The target was a PIN domain nuclease from an alphaproteobacterial toxin-antitoxin system.

Target sequence: MKYVLDASAVLALLNGEAGAEHVIDKLTDAGMSTVNAIEVSSKLIDKGMTPELAWEALDLLEIPLHDLDVALARAAAALRNPTKSRGLSLADRACLALADREGAPALTADRNWADLDLPCPVEFIR

Starting minibinder sequence: GLKLKFDFEGDLPGDELTYSPKDFISSATENLSDPGSDPELIAETRDHLRQLKVQFREYKARKRARDAAQ

Backbone model:
């Protein structure tokens, strides 16, 4: 796995937002946390999809999902202080923790991640 | 039924580009979010998702082949 996607990157692809082509280009080598999968599905439900169809839309991308185990949960918890000034969510910290564990950059559309002291490289899709 | 294709490359020779990923979500929201939807409409929408999954899987296979040839 060479990239870890956050929810905004996946949603950019599913919504056809600027940067979708960047996500597509990296998709064959990317994974994501199950916490980020919850966030993607929740956003699709907010747009009016049923839970079943929201999950099916995510599933069509066939992105490998990684469970939030105890070790990853601890790593994400430890990211609270470096990230709280910008309001990075629980899901954002799960993404960063997975990226660090995999030795891979995190891909995001969220410019709030810029200039933070993070344990992995961050690549912005737009 | 509707033919829905992701616009992944825009440069595929001979392929008809019908929908972008953005149009996919808009269409799915319109067609799939209605409680009490017609069973035929629900079945057609699931067939669209199945077709898109096949197309996306084929896209990924072609990309892997191109990357391996570099």
């Amino acid at each position: 796995m060479k990239y870890v996607l956050d929810a905004s990157a996946v949603l950019a692809l599913l919504n056809g937002e600027a940067g979708a082509e960047h996500v597509i280009d990296k998709l064959t080598d990317a994974g994501m946390s199950t916490v980020n999968a919850i966030e993607v599905s929740s956003k699709l439900i907010d747009k009016g999809m049923t839970p079943e169809l929201a999950w099916e839309a995510l599933d069509l991308l066939e992105i490998p999902l990684h469970d939030l185990d105890v070790a990853l949960a601890r790593a994400a918890a430890a990211l609270r202080n470096p990230t709280k000034s910008r309001g990075l969510s629980l899901a954002d910290r799960a993404c960063l923790a997975l990226a660090d564990r995999e030795g891979a950059p995190a891909l995001t559309a969220d410019r709030n991640w810029a200039d933070l002291d993070l344990p992995c490289p961050v690549e912005f899709i737009r | 039924g509707l033919k829905l294709k992701f616009d992944f490359e825009g440069d595929l020779p001979g392929d008809e580009l019908t929908y972008s990923p953005k149009d996919f979500i808009s269409s799915a929201t319109e067609n799939l979010s209605d409680p009490g939807s017609d069973p035929e409409l629900i079945a057609e929408t699931r067939d669209h998702l199945r077709q898109l999954k096949v197309q996306f899987r084929e896209y990924k296979a072609r990309k892997r082949a191109r990357d391996a040839a570099q």

Every structure and every effect on binding described here came from computation rather than experiment.

## Mutant L49M

L49M replaced a leucine in the second helix of the starting binder, which had no reliable placement on the target. What it produced was essentially unaltered predicted binding. The placement stayed uncertain, and the starting sequence remained the working design.

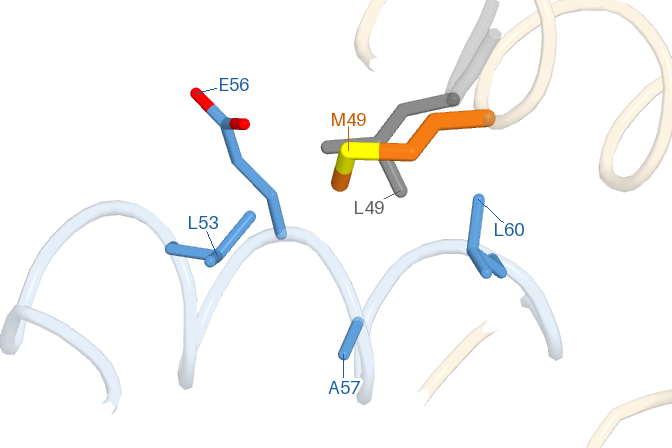
L49M, with the old side chain in gray, the new one in orange, and target Leu53, Glu56, Ala57 and Leu60 in blue. These views use one predicted model apiece and draw its polar contacts as dashes; the text follows the consensus of the predictions, so the two can differ.

## Mutant I25L/S26R/L49M

Two first-helix changes, I25L and S26R, accompanied L49M, all at positions without defined contacts. With these in place, predicted binding was far stronger, and this mutant became the working design. Binder Leu25 rested against target Leu13 and Leu14, Arg26 hydrogen-bonded to the backbone of target Asn15 and Gly16, and Met49 met target Ala57 and Leu60. Both helices thus seemed anchored. Since L49M alone had been neutral, at least one first-helix change was probably needed.

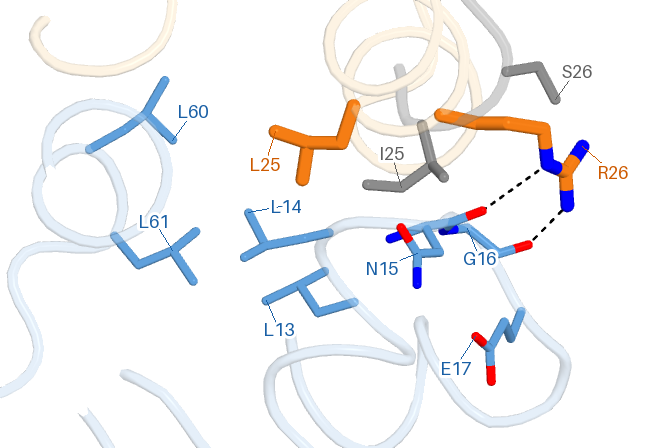
I25L and S26R near target Leu13, Leu14, Asn15 and Gly16, with the old binder superimposed on the new pose.

## Mutant R46E

R46E reversed the charge of a second-helix arginine that touched target Leu53 and formed a salt bridge with target Glu56. Its computed effect on binding was strongly unfavorable. Binder Glu46 held no steady contact, the pose shifted, and binder Lys22 lost its salt bridge to target Glu21. Repulsion from target Glu56 was the likely cause.

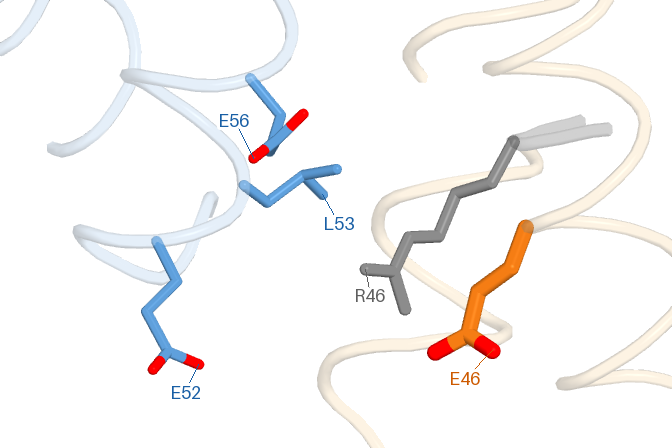
R46E beside target Glu52, Leu53 and Glu56.

## Mutant R26P/R46K/F56L

R26P and R46K replaced the arginines contacting target Asn15 and Glu56, respectively, while F56L removed a ring lying against target Leu27 and Leu61. The combination was highly unfavorable for predicted binding, and no dependable pose remained. Proline may have distorted the first helix, although no change was tested separately.

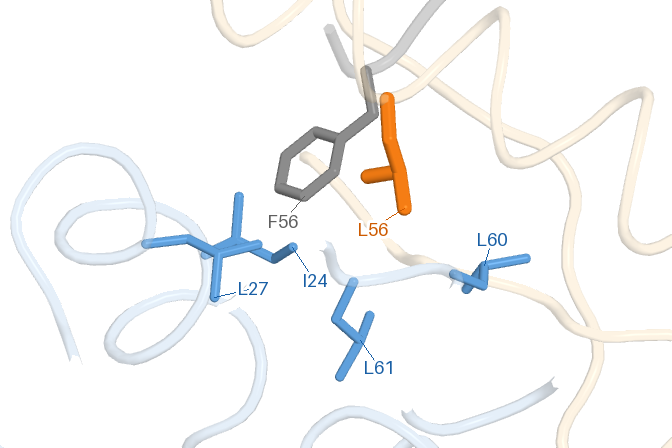
F56L among target Ile24, Leu27, Leu60 and Leu61.

## Mutant M49I

M49I exchanged the methionine touching target Ala57 and Leu60 for a branched residue. It produced tighter predicted binding and was carried forward. Binder Ile49 retained only target Leu60, while binder Tyr59 gained contact with target Ile24. The shorter, less flexible side chain may have let the second helix settle better.

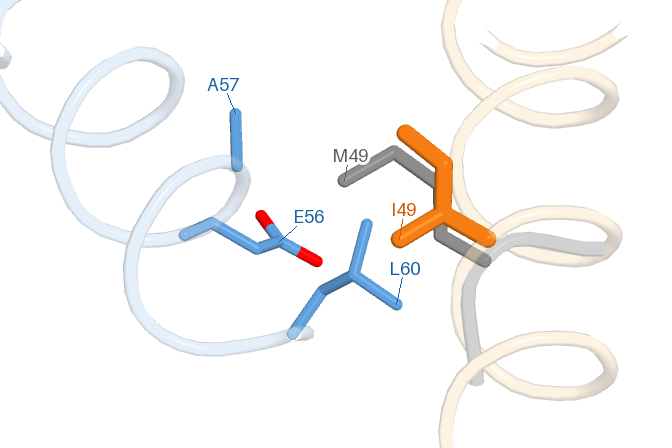
M49I beside target Glu56, Ala57 and Leu60.

## Mutant F56Y

F56Y added a hydroxyl to the second-helix ring nestled among target Ile24, Leu27 and Leu61. With it in place, modelled binding was far weaker than for the working design. Binder Tyr56 kept only target Leu27, and binder Tyr59 lost target Ile24, although binder Lys60 gained a salt bridge to target Glu62. The hydrophobic patch probably accommodated the polar group poorly.

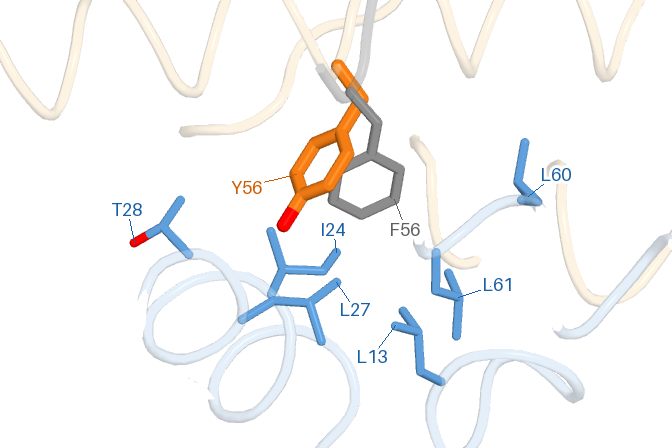
F56Y among target Leu13, Ile24, Leu27 and Leu61.

## Mutant L17N

L17N made a binder loop residue polar at a position with no steady target contact. Its predicted effect on binding was favorable, and it joined the working design. Binder Asn17 likewise made no lasting contact, but binder Phe56 now reached target Leu13. The benefit was presumably indirect, since the loop residue's contacts did not explain it.

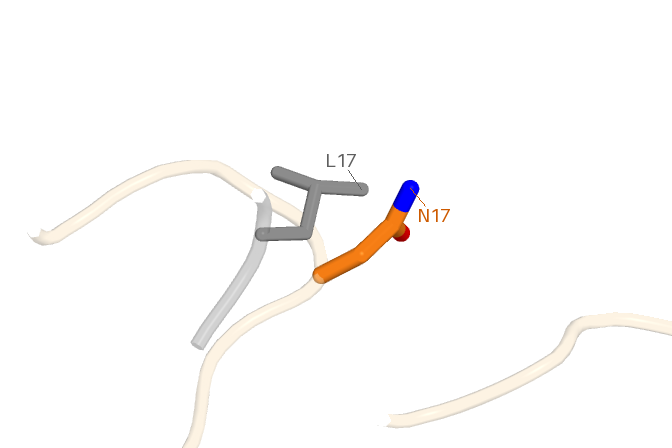
L17N, with no target residue near enough to be drawn.

## Mutant K60E

K60E replaced a second-helix lysine that lay along target Leu27 and Thr28 and hydrogen-bonded to the backbone of target Leu61. The change was very unfavorable for predicted binding, and the binder could no longer be placed reliably. Glutamate cannot donate that hydrogen bond and may also have been repelled by nearby target Glu62.

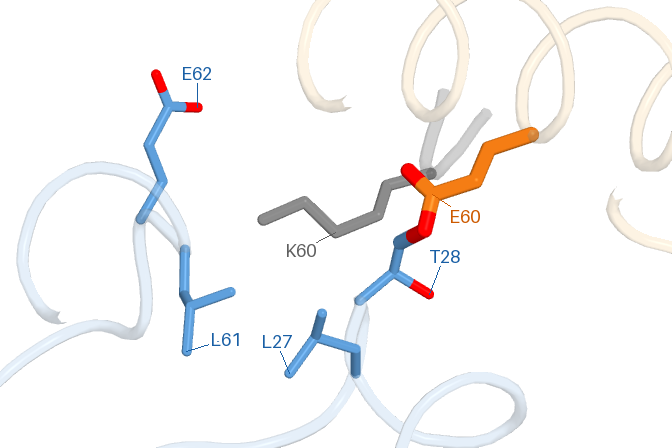
K60E beside target Leu27, Thr28, Leu61 and Glu62.

## Mutant L25R/R26S/K60Q

L25R replaced the leucine against target Leu13 and Leu14, while R26S and K60Q altered the residues bonded to the backbone of target Gly16 and Leu61. Together they produced much weaker predicted binding, with no clear pose. A charge on the leucine patch was a plausible cause, though inseparable from the other changes.

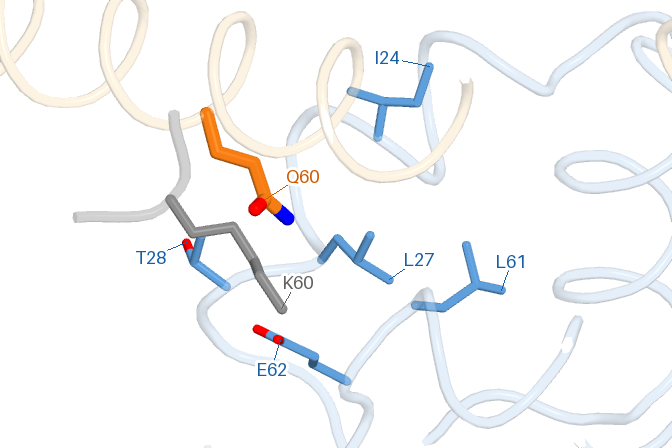
K60Q near target Ile24, Leu27, Thr28 and Leu61.

## Mutant F8Y

F8Y added a hydroxyl to a loop phenylalanine that only grazed target Ile24. With this change, binding was predicted to be far weaker. Binder Tyr8 remained equally peripheral, but binder Phe56 lost target Leu13 and Ile24, suggesting that the loop influenced how that ring was seated.

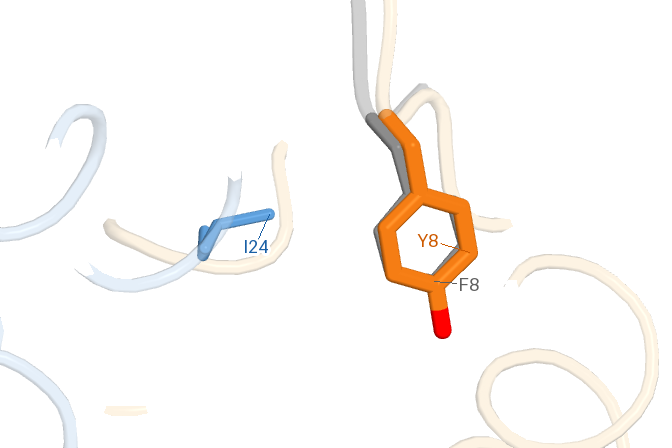
F8Y near target Ile24.

## Mutant R26S/K53A/K60Q

R26S and K60Q again altered two partners of the target backbone, and K53A removed a lysine that paired with target Asp59 and touched target Leu60 and Glu62. The computed verdict on binding was strongly unfavorable, and the pose became uncertain. Losing three positive charges against an acidic target probably contributed.

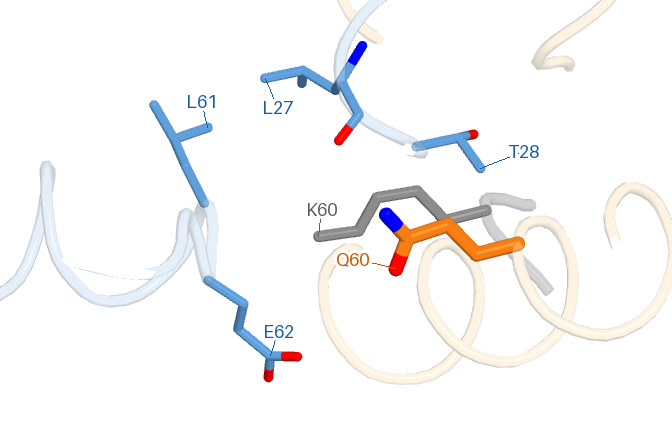
K60Q beside target Leu27, Thr28, Leu61 and Glu62.

## Mutant R26M/R57Y/R64A

R26M, R57Y and R64A replaced arginines that engaged, respectively, the target's Gly16 backbone, Glu62 carboxylate and Thr28 backbone. The set was highly unfavorable for modelled binding and left no trustworthy placement. The combined loss of charge and hydrogen-bond donors offered a likely explanation.

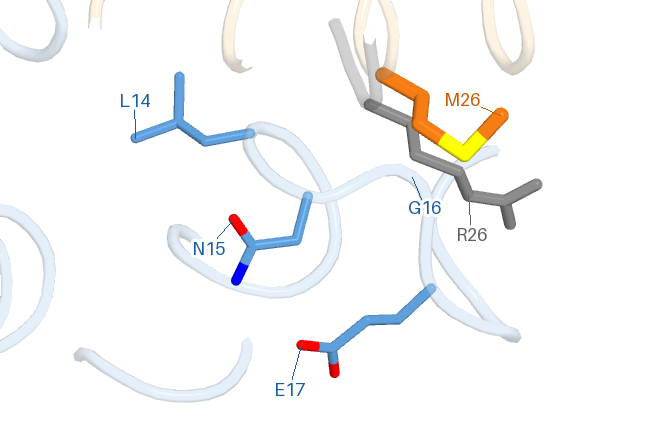
R26M beside target Leu14, Asn15, Gly16 and Glu17.

## Mutant F56A/Y59W/K60E

F56A removed the ring contacting target Leu13, Ile24, Leu27, Leu60 and Leu61, Y59W enlarged the ring on target Ile24, and K60E replaced the lysine bonded to target Leu61. The result was far weaker predicted binding. Binder Ala56 made no steady contact, Trp59 lay against target Asp25, and Glu60 approached that same negative charge. Lost packing and repulsion may both have mattered, and K60E had already been damaging alone.

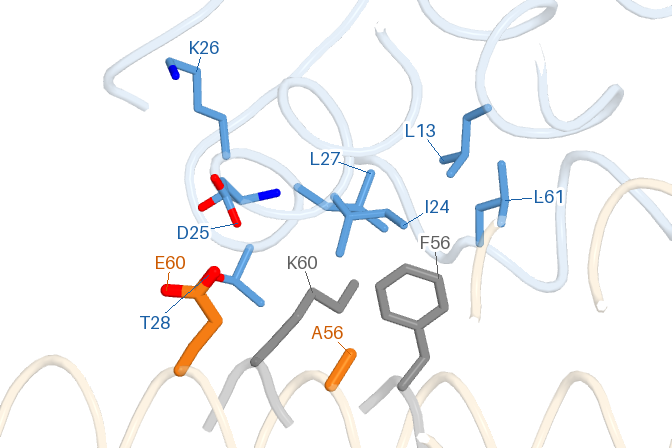
F56A and K60E near target Leu13, Ile24, Asp25, Leu27 and Leu61.

## Mutant L25F

L25F enlarged the first-helix residue resting on target Leu13 and Leu14. With phenylalanine there, expected binding was much weaker than for the working design. The ring kept both contacts and added target Leu60 and Leu61, but binder Phe56 lost target Leu13 and Ile24. The two rings may have competed for one patch, so that broader contact at one position cost packing at the other.

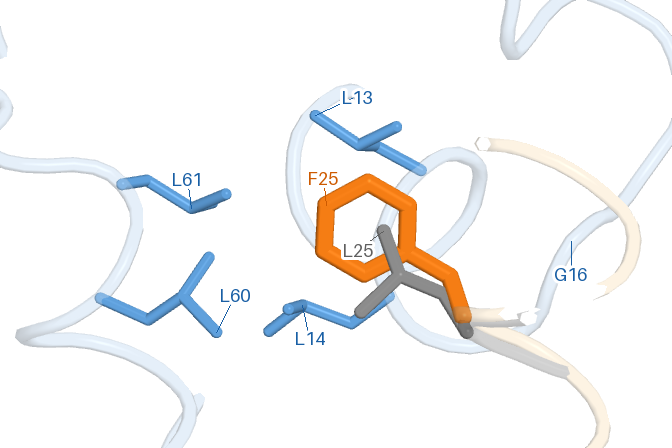
L25F among target Leu13, Leu14, Leu60 and Leu61.

## Mutant T29G/K63S/R64P

T29G removed a threonine hydrogen-bonded to the backbone of target Leu14, K63S a lysine paired with target Asp25, and R64P the arginine bonded to target Thr28. Their predicted effect on binding was strongly unfavorable, with no settled pose. Besides removing polar contacts, glycine and proline may have destabilized the helices.

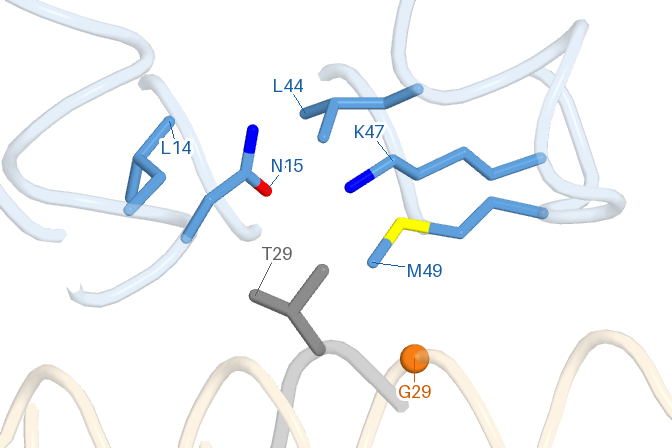
T29G near target Leu14, Asn15, Lys47 and Met49.

## Mutant S33D/I42W/Y59F

S33D altered a serine touching target Lys47, I42W enlarged an isoleucine brushing target Leu53, and Y59F removed the hydroxyl from the ring on target Ile24. This combination was very unfavorable for computed binding, and no reliable pose emerged. Crowding by tryptophan was possible, but the cause remained unresolved.

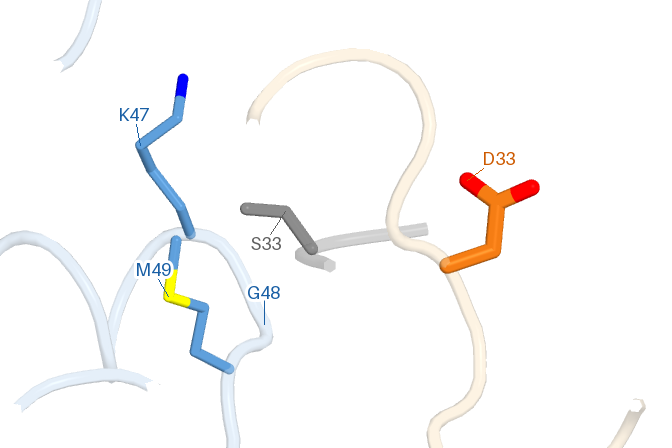
S33D near target Lys47, Gly48 and Met49, with the mutant superimposed on the earlier design's pose.

## Mutant I42V

I42V shortened the second-helix isoleucine at the edge of target Leu53. It left predicted binding about the same and was not retained. Binder Val42 still skimmed that leucine, while binder Leu32 lost contact with it, suggesting some tolerance at this margin.

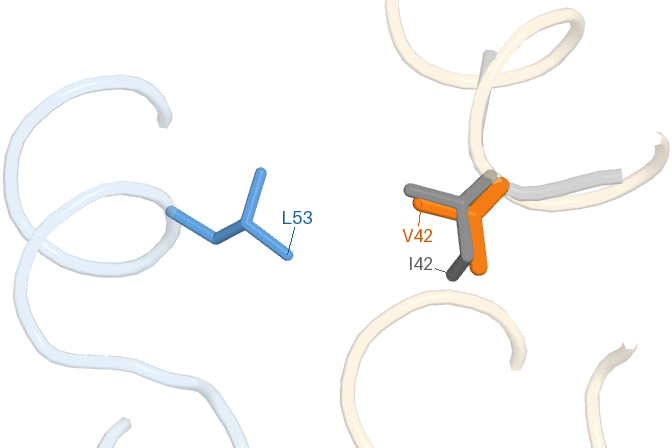
I42V beside target Leu53.

## Preferences of the target

The best design carried L17N, I25L, S26R and L49I, and was predicted to bind far better than the start, with a well-defined interface.

Final sequence: GLKLKFDFEGDLPGDENTYSPKDFLRSATENLSDPGSDPELIAETRDHIRQLKVQFREYKARKRARDAAQ

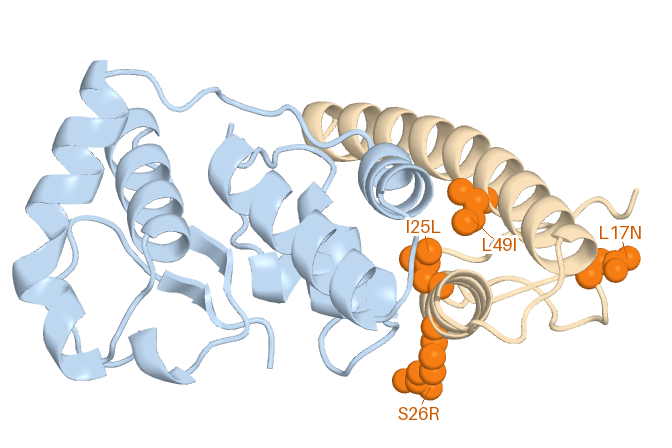
The final complex, with the target in pale blue, the binder in pale orange, and side chains differing from the start as orange spheres.

The predictions favored a closely fitted hydrophobic center: binder Leu25 on target Leu13 and Leu14, binder Ile49 on target Leu60, and binder Phe56 among target Ile24, Leu27 and neighboring leucines. In the binder's loop, they preferred Phe8 to tyrosine and Asn17 to leucine.

Around this center they favored positive charges and hydrogen-bond donors. Binder Lys22, Arg46, Lys53, Arg57 and Lys63 paired with target carboxylates, while binder Arg26, Thr29, Lys60 and Arg64 bonded to the target backbone. Of these, only Arg46 and Lys60 were changed in isolation. The predictions argued against glutamate at those two positions, a hydroxyl on binder Phe56, and the bulk of phenylalanine at binder position 25.